The target was a 3-hydroxyacyl-CoA dehydrogenase NAD binding domain-containing protein from a marine sediment metagenome.

Target sequence: MQLADIKNISVIGAGTMGRGIGLTYAWGGYQVVLHDTSDTILNNAMSHVRDDLETVADGGLISPDGIGEILSRITMTTDLKRAVKEADFVTEAVIENIKMV

Starting nanobody, numbered sequentially along the chain: QVQLVESGGGSVQPGESLRLSCQASGRLSNLDSMAWYRQAPGKQRELVARIWIFASILYGDSAWGRFTISRDNTRNTVYLQMTSLNVEDTAVYYCNGEARVSPGSPDTNSYWGRGTQVTVSS

Here is the predicted structure of the unmutated complex.
């Protein structure tokens, strides 16, 4: 697999690990689709990713002007077929389960 | 006072298109994200799509392939272009806006419009 040729990455699962993976790829310049079955989890993931980037910018590791560019590379969907349709690479983040009904 | 006002709803036949719009007024000129939700009779309200000021998009299951969300940040207005409508798209469509409580906080204040009816009937 040639990572240098990969442009579109899909991350399946948007819990703590999945949103971190997605952020890392988006920061690296990739187009990212982040998937979860819960739109609430996806909305929360965007909030945390943005908060993390703001923290990094406050620490001087990136320009504040770069936050929007990184975030613009992230698209989210609850539809798995849409999430993987144009992916060059798909990674699956394990859903964190601490209790079942 | 903060108001979200939907427009563009109506009655159409299957296969037709509609464009919904929602304009925020008052102090919501800096909404962090705007969204469309819908609620069909007897169903729970569901997300159709959400768009952030930096153009990131979240699409729900109902929107994929047929609906496009877009935003005019200078007018604080969100649009939903709906194509290939079918009877299952009949619902009240609600505009939602979210403003962050403070910079660096994941918490938001959420605002809702009154909704606009979309009816698809053969």
């Amino acid at each position: 697999m040639q990572l240098a040729d990969i442009k579109n990455i899909s991350v399946i699962g948007a819990g703590t690990m999945g949103r971190g993976i997605g952020l890392t790829y988006a920061w690296g310049g990739y187009q990212v689709v982040l998937h979860d079955t819960s739109d609430t989890i996806l909305n929360n993931a965007m909030s945390h990713v943005r908060d993390d980037l703001e923290t990094v910018a406050d620490g001087g590791l990136i320009s504040p002007d770069g936050i929007g560019e990184i975030l613009s590379r992230i698209t989210m969907t609850t539809d798995l077929k849409r999430a993987v349709k144009e992916a060059d690479f798909v990674t699956e983040a394990v859903i964190e389960n601490i209790k079942m009904v | 006072q903060v108001q979200l006002v939907e427009s563009g709803g109506g009655s159409v036949q299957p296969g037709e298109s509609l464009r919904l719009s929602c304009q925020a007024s008052g102090r919501l000129s800096n909404l962090d994200s705007m969204a469309w939700y819908r609620q069909a009779p007897g169903k729970q309200r569901e997300l159709v799509a959400r768009i952030w000021i930096f153009a990131s998009i979240l699409y729900g299951d109902s929107a994929w392939g047929r609906f496009t969300i877009s935003r005019d940040n200078t007018r604080n207005t969100v649009y939903l272009q709906m194509t290939s409508l079918n009877v299952e798209d009949t619902a009240v469509y609600y505009c939602n806006g979210e403003a962050r409580v403070s910079p660096g906080s994941p918490d938001t204040n959420s605002y809702w419009g009154r909704g606009t009816q979309v009816t698809v009937s053969s």

All structures and changes in binding described here were computed, not measured.

The first variant, Ser102 to Arg in the binder's CDR3, gave no change in predicted affinity. Neither side chain made lasting contact with the target, so the added charge had no partner. The starting design remained the template.

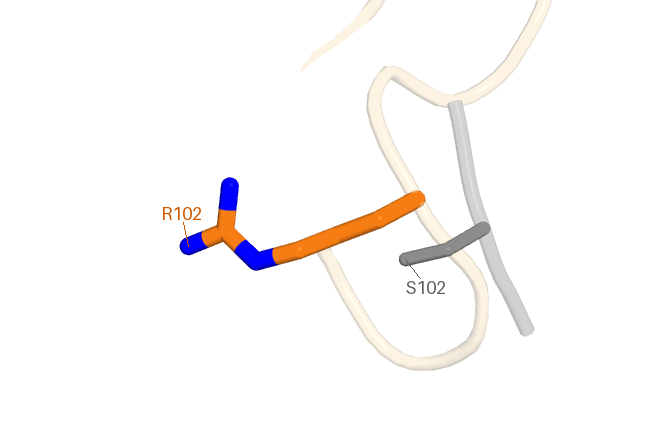
Ser102 to Arg, with the old side chain gray and the new one orange; target residues, blue in these close-ups, are too distant to appear here. These views use one predicted model apiece and draw its polar contacts as dashes; the discussion ignores those that don't recur across predictions.

Carrying Phe54 to Leu in CDR2 and Ser105 to Thr in CDR3, the modelled complex appeared less stable than the template. Phe54 had rested against the target's Arg50, Gly68 and Leu71, while Ser105 only grazed its Asp51. The variant could not be placed reliably and was dropped. Losing the broad aromatic face seemed the likelier cause, though the swaps were not separated.

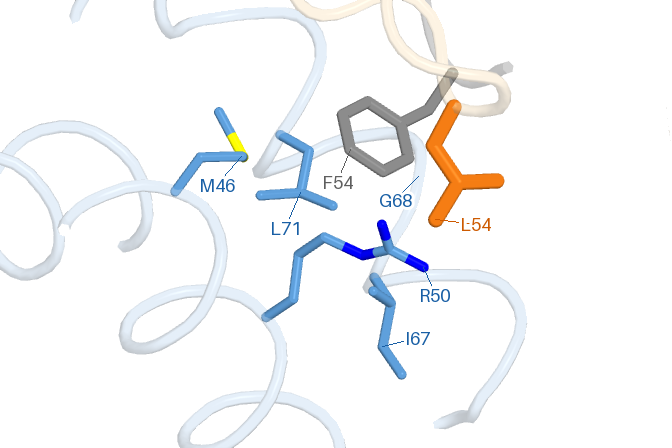
Phe54 to Leu, with target Met46, Arg50, Gly68 and Leu71.

With Ala55 to Gly in CDR2, the complex was predicted to be far more tightly bound. Neither residue held a contact with the target. Elsewhere, the binder's Trp64 left target Asp79 and settled against Thr75 and Thr77, and its Tyr59 came away from target Arg82. Glycine allows backbone angles that alanine disfavors and may have relaxed the loop, but the contacts did not explain so large a gain. This became the template.

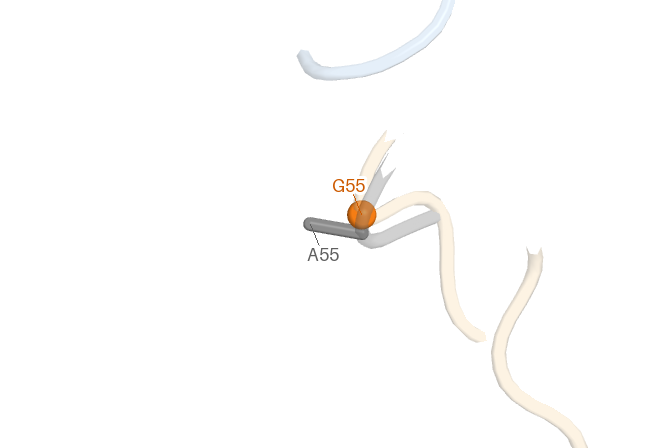
Ala55 to Gly, with no target residue near enough to draw.

In the variant with Ser102 to Arg and Gly104 to Arg, both in CDR3, the binder's predicted hold was stronger. Gly104 had only brushed the target's Asp51 and Glu54, whereas Arg104 lay along Glu54 and formed salt bridges with it and Asp58. Arg102 again found no partner. Reaching this acidic patch with Arg104 was the plausible explanation, although that swap was never tried alone. Both were carried forward.

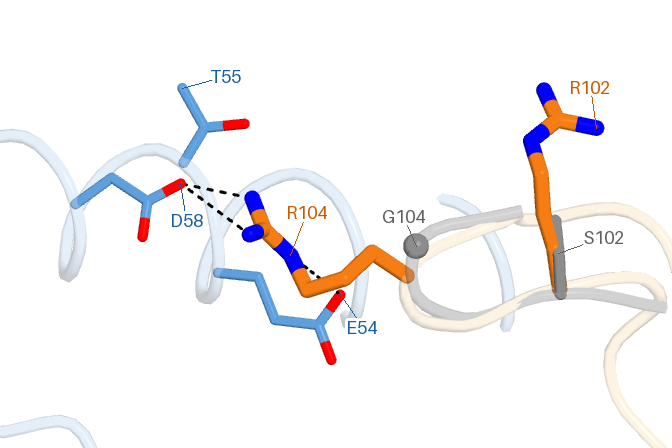
Gly104 to Arg and Ser102 to Arg, with target Glu54, Thr55 and Asp58.

The next swaps were Glu98 to Gln and Ser110 to Asp in CDR3, and the computed outcome was essentially no change. Gln98 kept the hydrogen bond that glutamate had made to target Asn43, a bond that needs no charge, and position 110 stayed clear of the interface. Neither swap was kept.

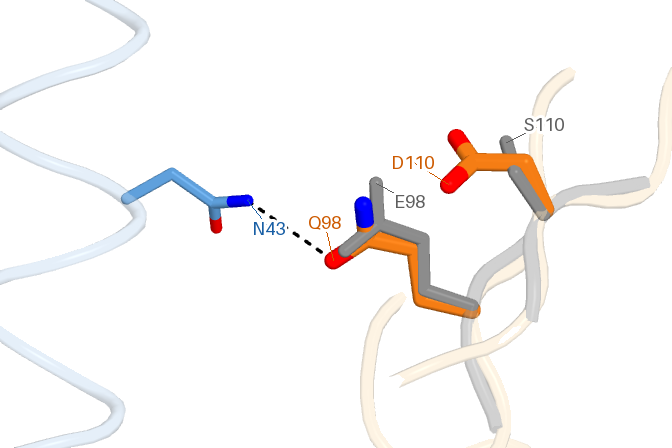
Glu98 to Gln and Ser110 to Asp, with target Asn43.

Pairing Glu98 to Gln with Ala99 to Arg, also in CDR3, brought a gain in predicted affinity. Gln98 now scarcely reached target Asn43, and Arg99, like the alanine, made no lasting contact. The rest of the loop changed partners, however. Arg100 and Arg102 gained salt bridges to target Asp51, and the Val101 backbone hydrogen-bonded to target Ser47, while Arg104 let go of target Glu54 and Asp58. A more positive loop may have settled better on the acidic helix, though neither swap could be credited alone. This variant became the template.

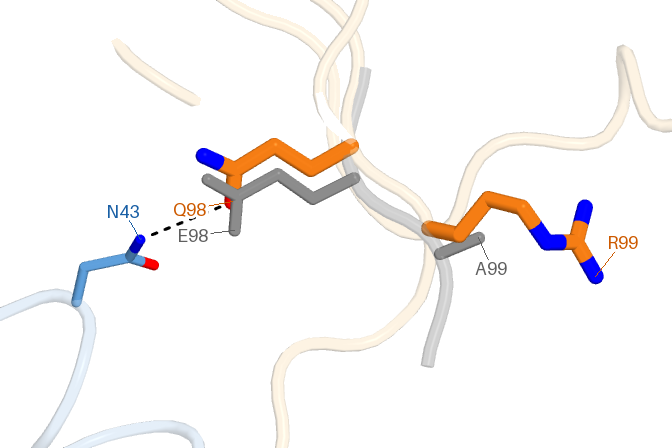
Glu98 to Gln and Ala99 to Arg, with target Asn43.

Carrying Phe54 to Gln and Leu58 to Phe in CDR2, the modelled complex appeared far less stable. In the template, Phe54 covered the target's Met46, Arg50 and Leu71, and Leu58 nestled against its Asp39, Leu42 and Met76. No dependable binding mode emerged. Glutamine probably suited the greasy patch poorly, and a ring at 58 may have been too bulky. The pair was discarded.

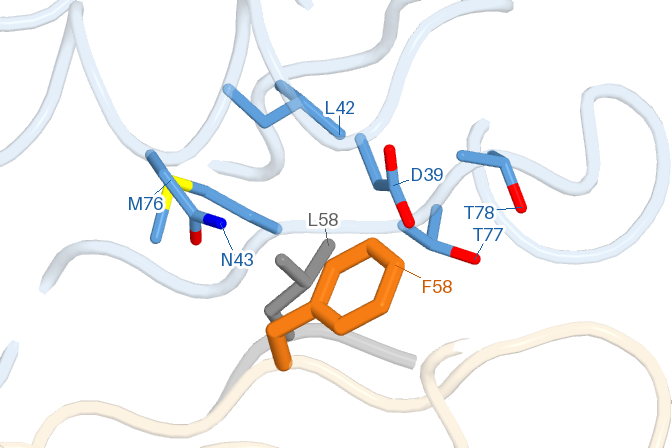
Leu58 to Phe, with target Asp39, Leu42, Met76 and Thr77.

With Arg100 to Phe in CDR3, the complex was predicted to be much more loosely bound. Arg100 had lain against the target's Arg50, despite their like charges, and formed salt bridges to its Asp51 and Glu54. The variant had no convincing position on the target. Because this swap came alone, it showed that the arginine mattered, presumably since a ring could replace the packing but not the charge pairing. Arg100 stayed.

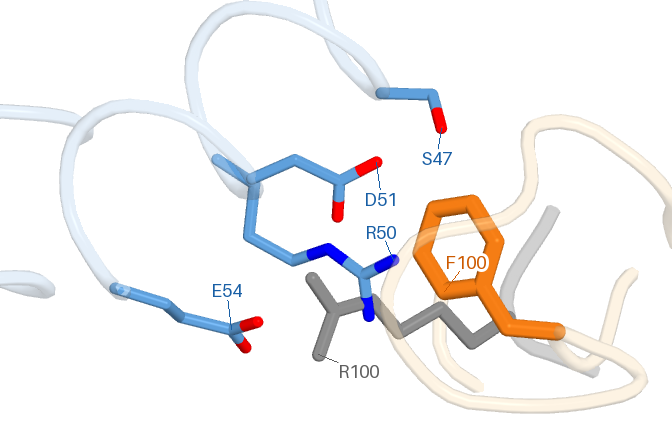
Arg100 to Phe, with target Ser47, Arg50, Asp51 and Glu54.

In the variant with Phe54 to Asn and Gln98 back to Glu, the predicted hold was far weaker. Asn54 kept target Leu71 but lost Met46 and Arg50, while Glu98 recovered its hydrogen bond to target Asn43. The binder shifted and made new contacts with Asn43 and Arg82 on the target, but Ser56 lost its hydrogen bond to target Leu71, and Ile57 its backbone pairing with target Met76. Earlier templates had tolerated Glu98, so I suspected mainly the small, polar residue at 54. The template stood.

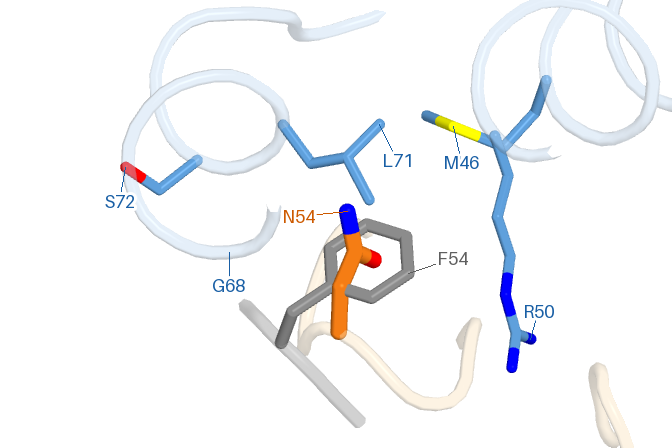
Phe54 to Asn, with target Met46, Arg50, Gly68 and Leu71.

Swapping the binder's Arg50 to Ser and Tyr59 to Glu, both in CDR2, produced a steep decline in computed binding. Position 50 only skimmed target Asn43 either way. Tyr59 had leaned on the target's Thr75 and Arg82, its backbone hydrogen-bonding to Met76, Thr77 and Thr78. Glu59 replaced all this with a salt bridge to Arg82. The binder's Arg104 regained target Glu54, but its Phe54, Asp61 and Arg100 each gave up contacts. An ion pair was apparently poor compensation for pairing with the target's strand, and neither swap was retained.

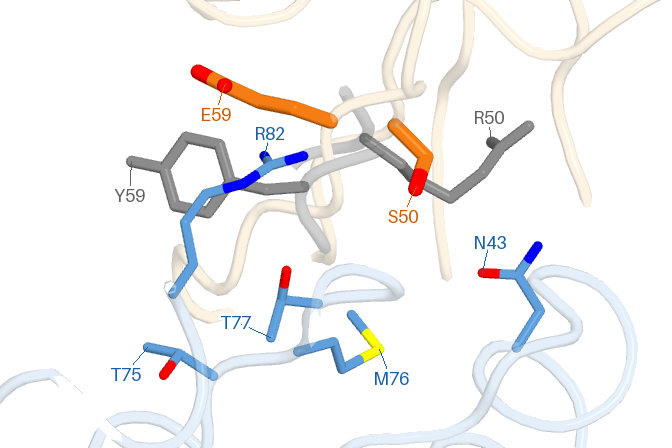
Tyr59 to Glu and Arg50 to Ser, with target Asn43, Thr75, Met76, Thr77 and Arg82.

The variant with Asn30 to Asp in CDR1 and Trp52 to Gln in CDR2 showed a large loss of predicted affinity. Asn30 had made no lasting contact, but Trp52 had spanned the target's Met46 and Met76. The binder's placement became uncertain, most likely because glutamine could not cover those methionines as the indole had. The pair was set aside.

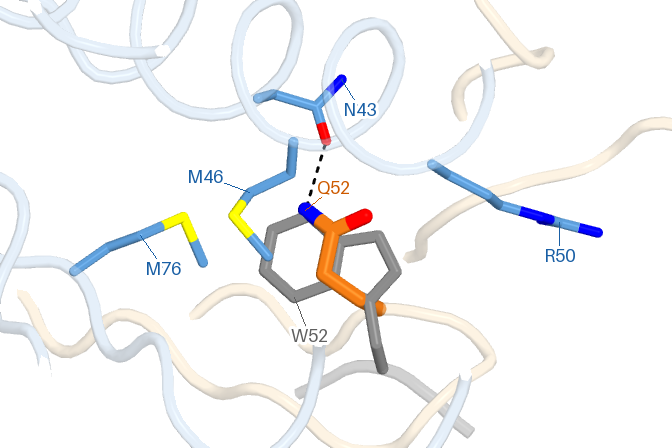
Trp52 to Gln, with target Asn43, Met46, Arg50 and Met76.

Carrying Arg50 to Phe in CDR2 and Pro103 to Lys in CDR3, the modelled complex appeared much less stable than the template, which was kept. The binder's Arg50 had been marginal at the interface, whereas Pro103 had fitted against the target's Ser47, His48 and Asp51. No trustworthy arrangement was found. Proline's compact ring may have both filled that spot and stiffened the loop, though the new phenylalanine could also have contributed.

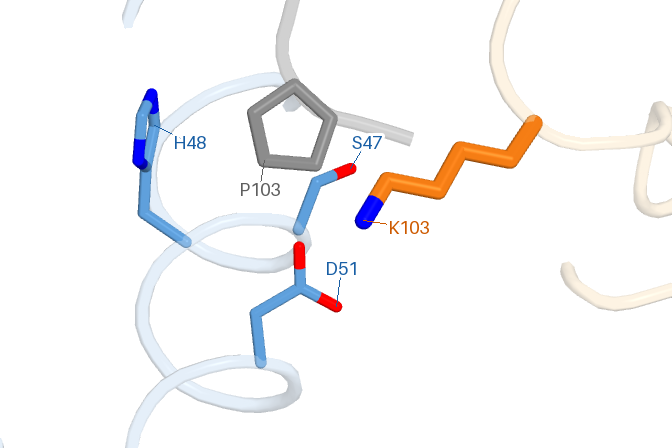
Pro103 to Lys, with the variant laid onto the earlier design's pose beside target Ser47, His48 and Asp51.

With Phe54 to Gly and Ser56 to Gly in CDR2, the complex was predicted to be far more loosely bound. The phenylalanine's packing dwindled to glancing contact with target Gly68 and Leu71, and Ser56's hydrogen bonds to the backbone of target Leu71 and Ile74 disappeared. The binder's Tyr59 also lost part of its grip on the strand, and new contacts elsewhere did not compensate. Unlike at position 55, glycine here removed side chains that had engaged the target. The swaps were dropped.

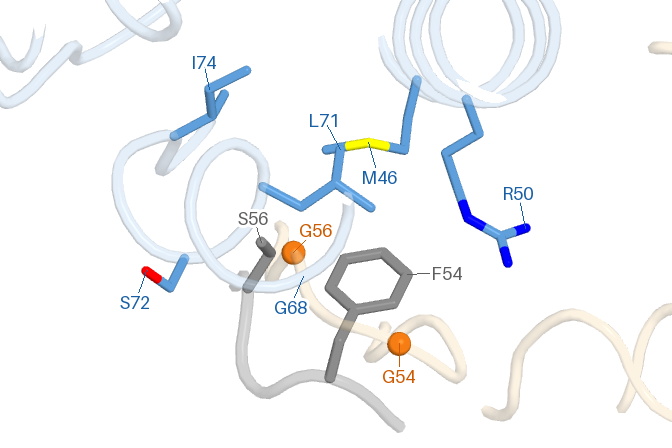
Phe54 to Gly and Ser56 to Gly, with target Met46, Arg50, Gly68, Leu71 and Ile74.

In the Ser56 to Asn and Leu58 to Arg variant, the binder's predicted hold was much weaker, and no reliable binding mode remained. Asparagine may have been too long to reproduce serine's bonds to the target backbone. Arginine might have paired with target Asp39, but it also brought charge to where leucine had met target Leu42 and Met76. The template was unchanged.

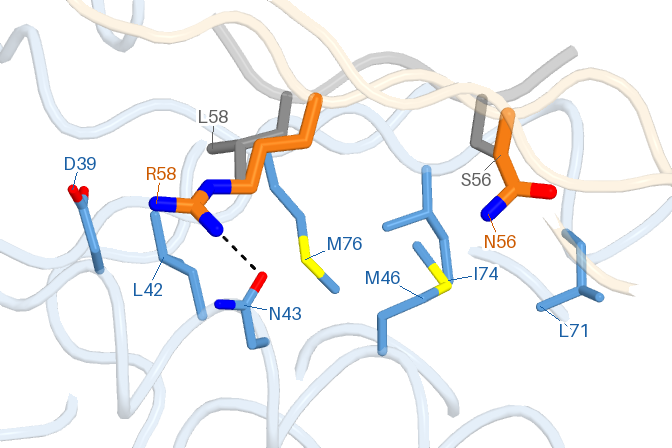
Leu58 to Arg and Ser56 to Asn, with target Asp39, Leu42, Leu71, Ile74 and Met76.

Changing Asn30 to Ser and Trp52 to Asn led to a sharp decline in computed binding, with the binder's position left in doubt. Since Asn30 had been away from the interface, the likelier cause was again a polar amide replacing the indole over target Met46 and Met76. Neither swap was kept.

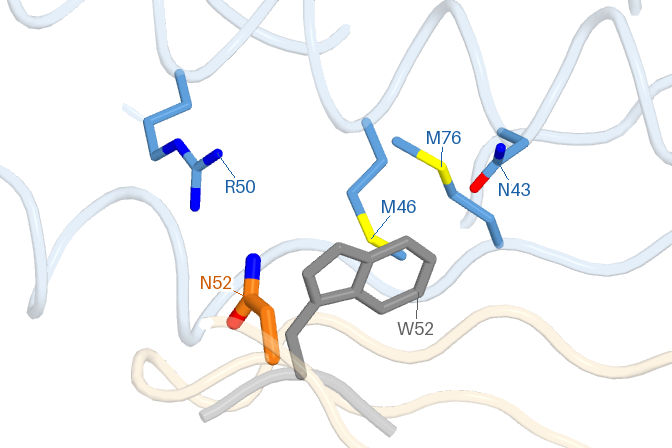
Trp52 to Asn, with target Asn43, Met46, Arg50 and Met76.

The Ile53 to Val variant, in CDR2, left predicted affinity about level. Although it lay between Trp52 and Phe54, this residue had no persistent contact with the target in either form, so trimming a carbon presumably mattered little. The template kept its isoleucine.

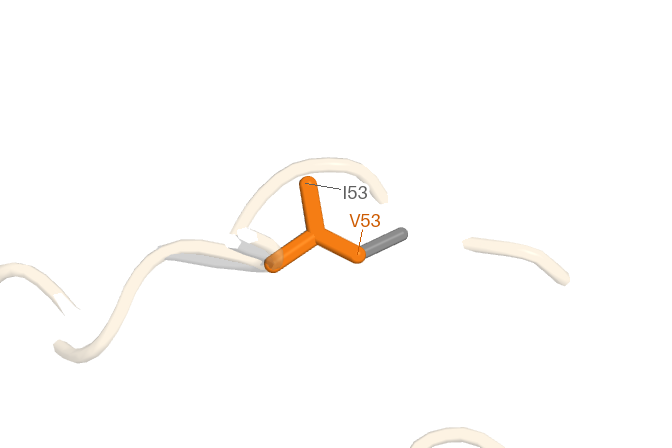
Ile53 to Val, with no target residue near enough to draw.

Carrying Trp52 to Phe and Leu58 to His, the modelled complex appeared far less stable and had no well-defined arrangement. Both original residues had touched target Met76. A smaller ring at 52 and a more polar one at 58 may together have undone that hydrophobic cluster, leaving open whether phenylalanine alone would serve. The variant was discarded.

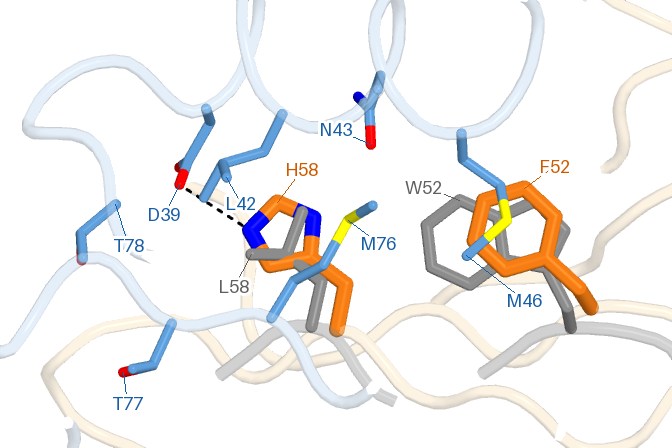
Leu58 to His and Trp52 to Phe, with target Asp39, Leu42, Met46 and Met76.

With Ser56 to Pro and Leu58 to Arg, the complex was predicted to be much more loosely bound, and the binder could not be positioned with any certainty. Proline had no hydroxyl to offer the backbone of target Leu71 and Ile74, and arginine again displaced the leucine beside target Leu42 and Met76. Either might have been enough, and the template stood.

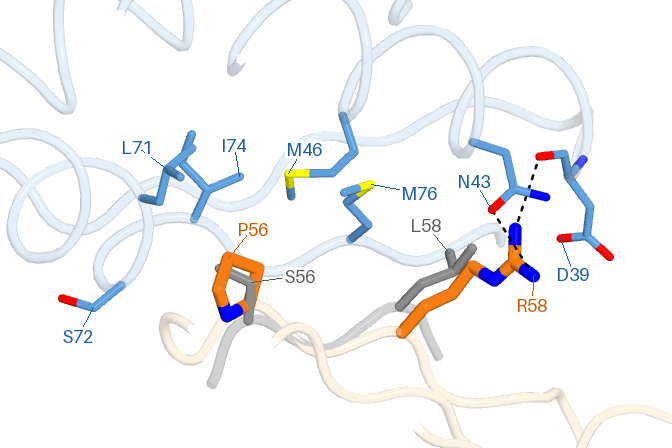
Leu58 to Arg and Ser56 to Pro, with target Asp39, Met46, Leu71, Ile74 and Met76.

In the variant with Asp32 to Glu in CDR1 and Pro103 to Leu in CDR3, the predicted hold was weaker. Glu32 preserved the salt bridge to target Arg50 and added some packing against it. Leu103, however, lost proline's contacts with target Ser47, His48 and Asp51, and the neighboring Arg102 lost its salt bridges to target Asp51 and Glu54. That pointed toward proline shaping the loop, though the swaps were not separated. Neither was adopted.

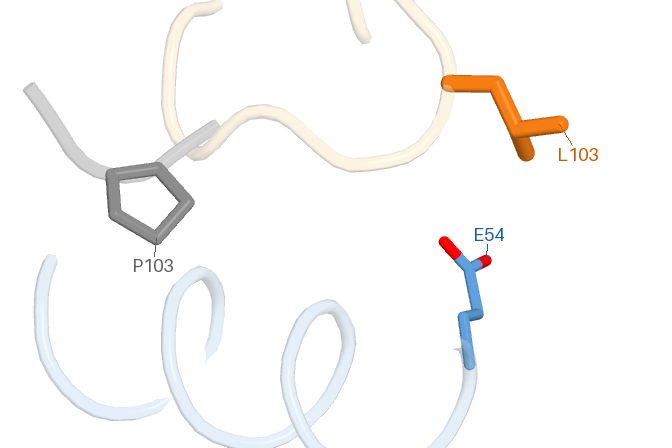
Pro103 to Leu, with the old binder laid onto the new pose beside target Glu54.

The best design overall therefore carried Ala55 to Gly, Glu98 to Gln, Ala99 to Arg, Ser102 to Arg and Gly104 to Arg. It was predicted to bind far better than the start, with a confidently modelled interface.

Final sequence: QVQLVESGGGSVQPGESLRLSCQASGRLSNLDSMAWYRQAPGKQRELVARIWIFGSILYGDSAWGRFTISRDNTRNTVYLQMTSLNVEDTAVYYCNGQRRVRPRSPDTNSYWGRGTQVTVSS

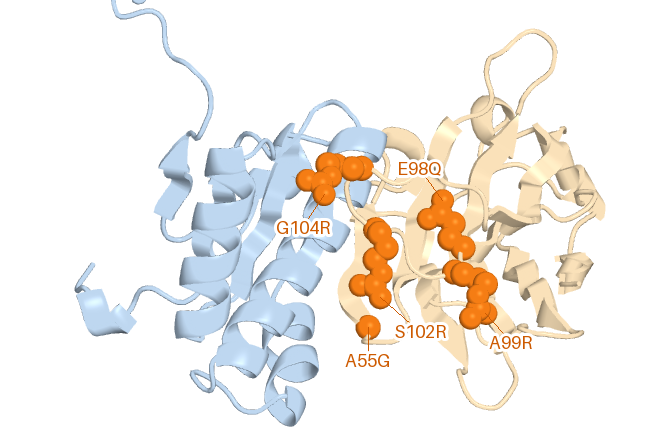
The whole final complex, with the target pale blue, the binder pale orange and side chains that differ from the start as orange spheres.

Against this target, the predictions favored a hydrophobic CDR2, with Trp52, Phe54 and Leu58 covering the target's Leu42, Met46, Leu71 and Met76. They favored a small hydrogen-bond donor at 56, and the backbones of Ile57 and Tyr59 paired with the target's strand, with framework Leu47, Asp61 and Trp64 in support. Glycine at 55 gave the largest single gain without engaging the target. Along the target's helix, they favored an acid at binder position 32 for Arg50 and a positive CDR3 for Asp51 and Glu54, with Arg100 and Arg102 making the salt bridges and Pro103 seated beside them. The changes to avoid, mostly judged from paired swaps, were smaller or polar residues at 52 and 54, bulk or charge at 58, and replacement of Ser56, Tyr59, Arg100 or Pro103.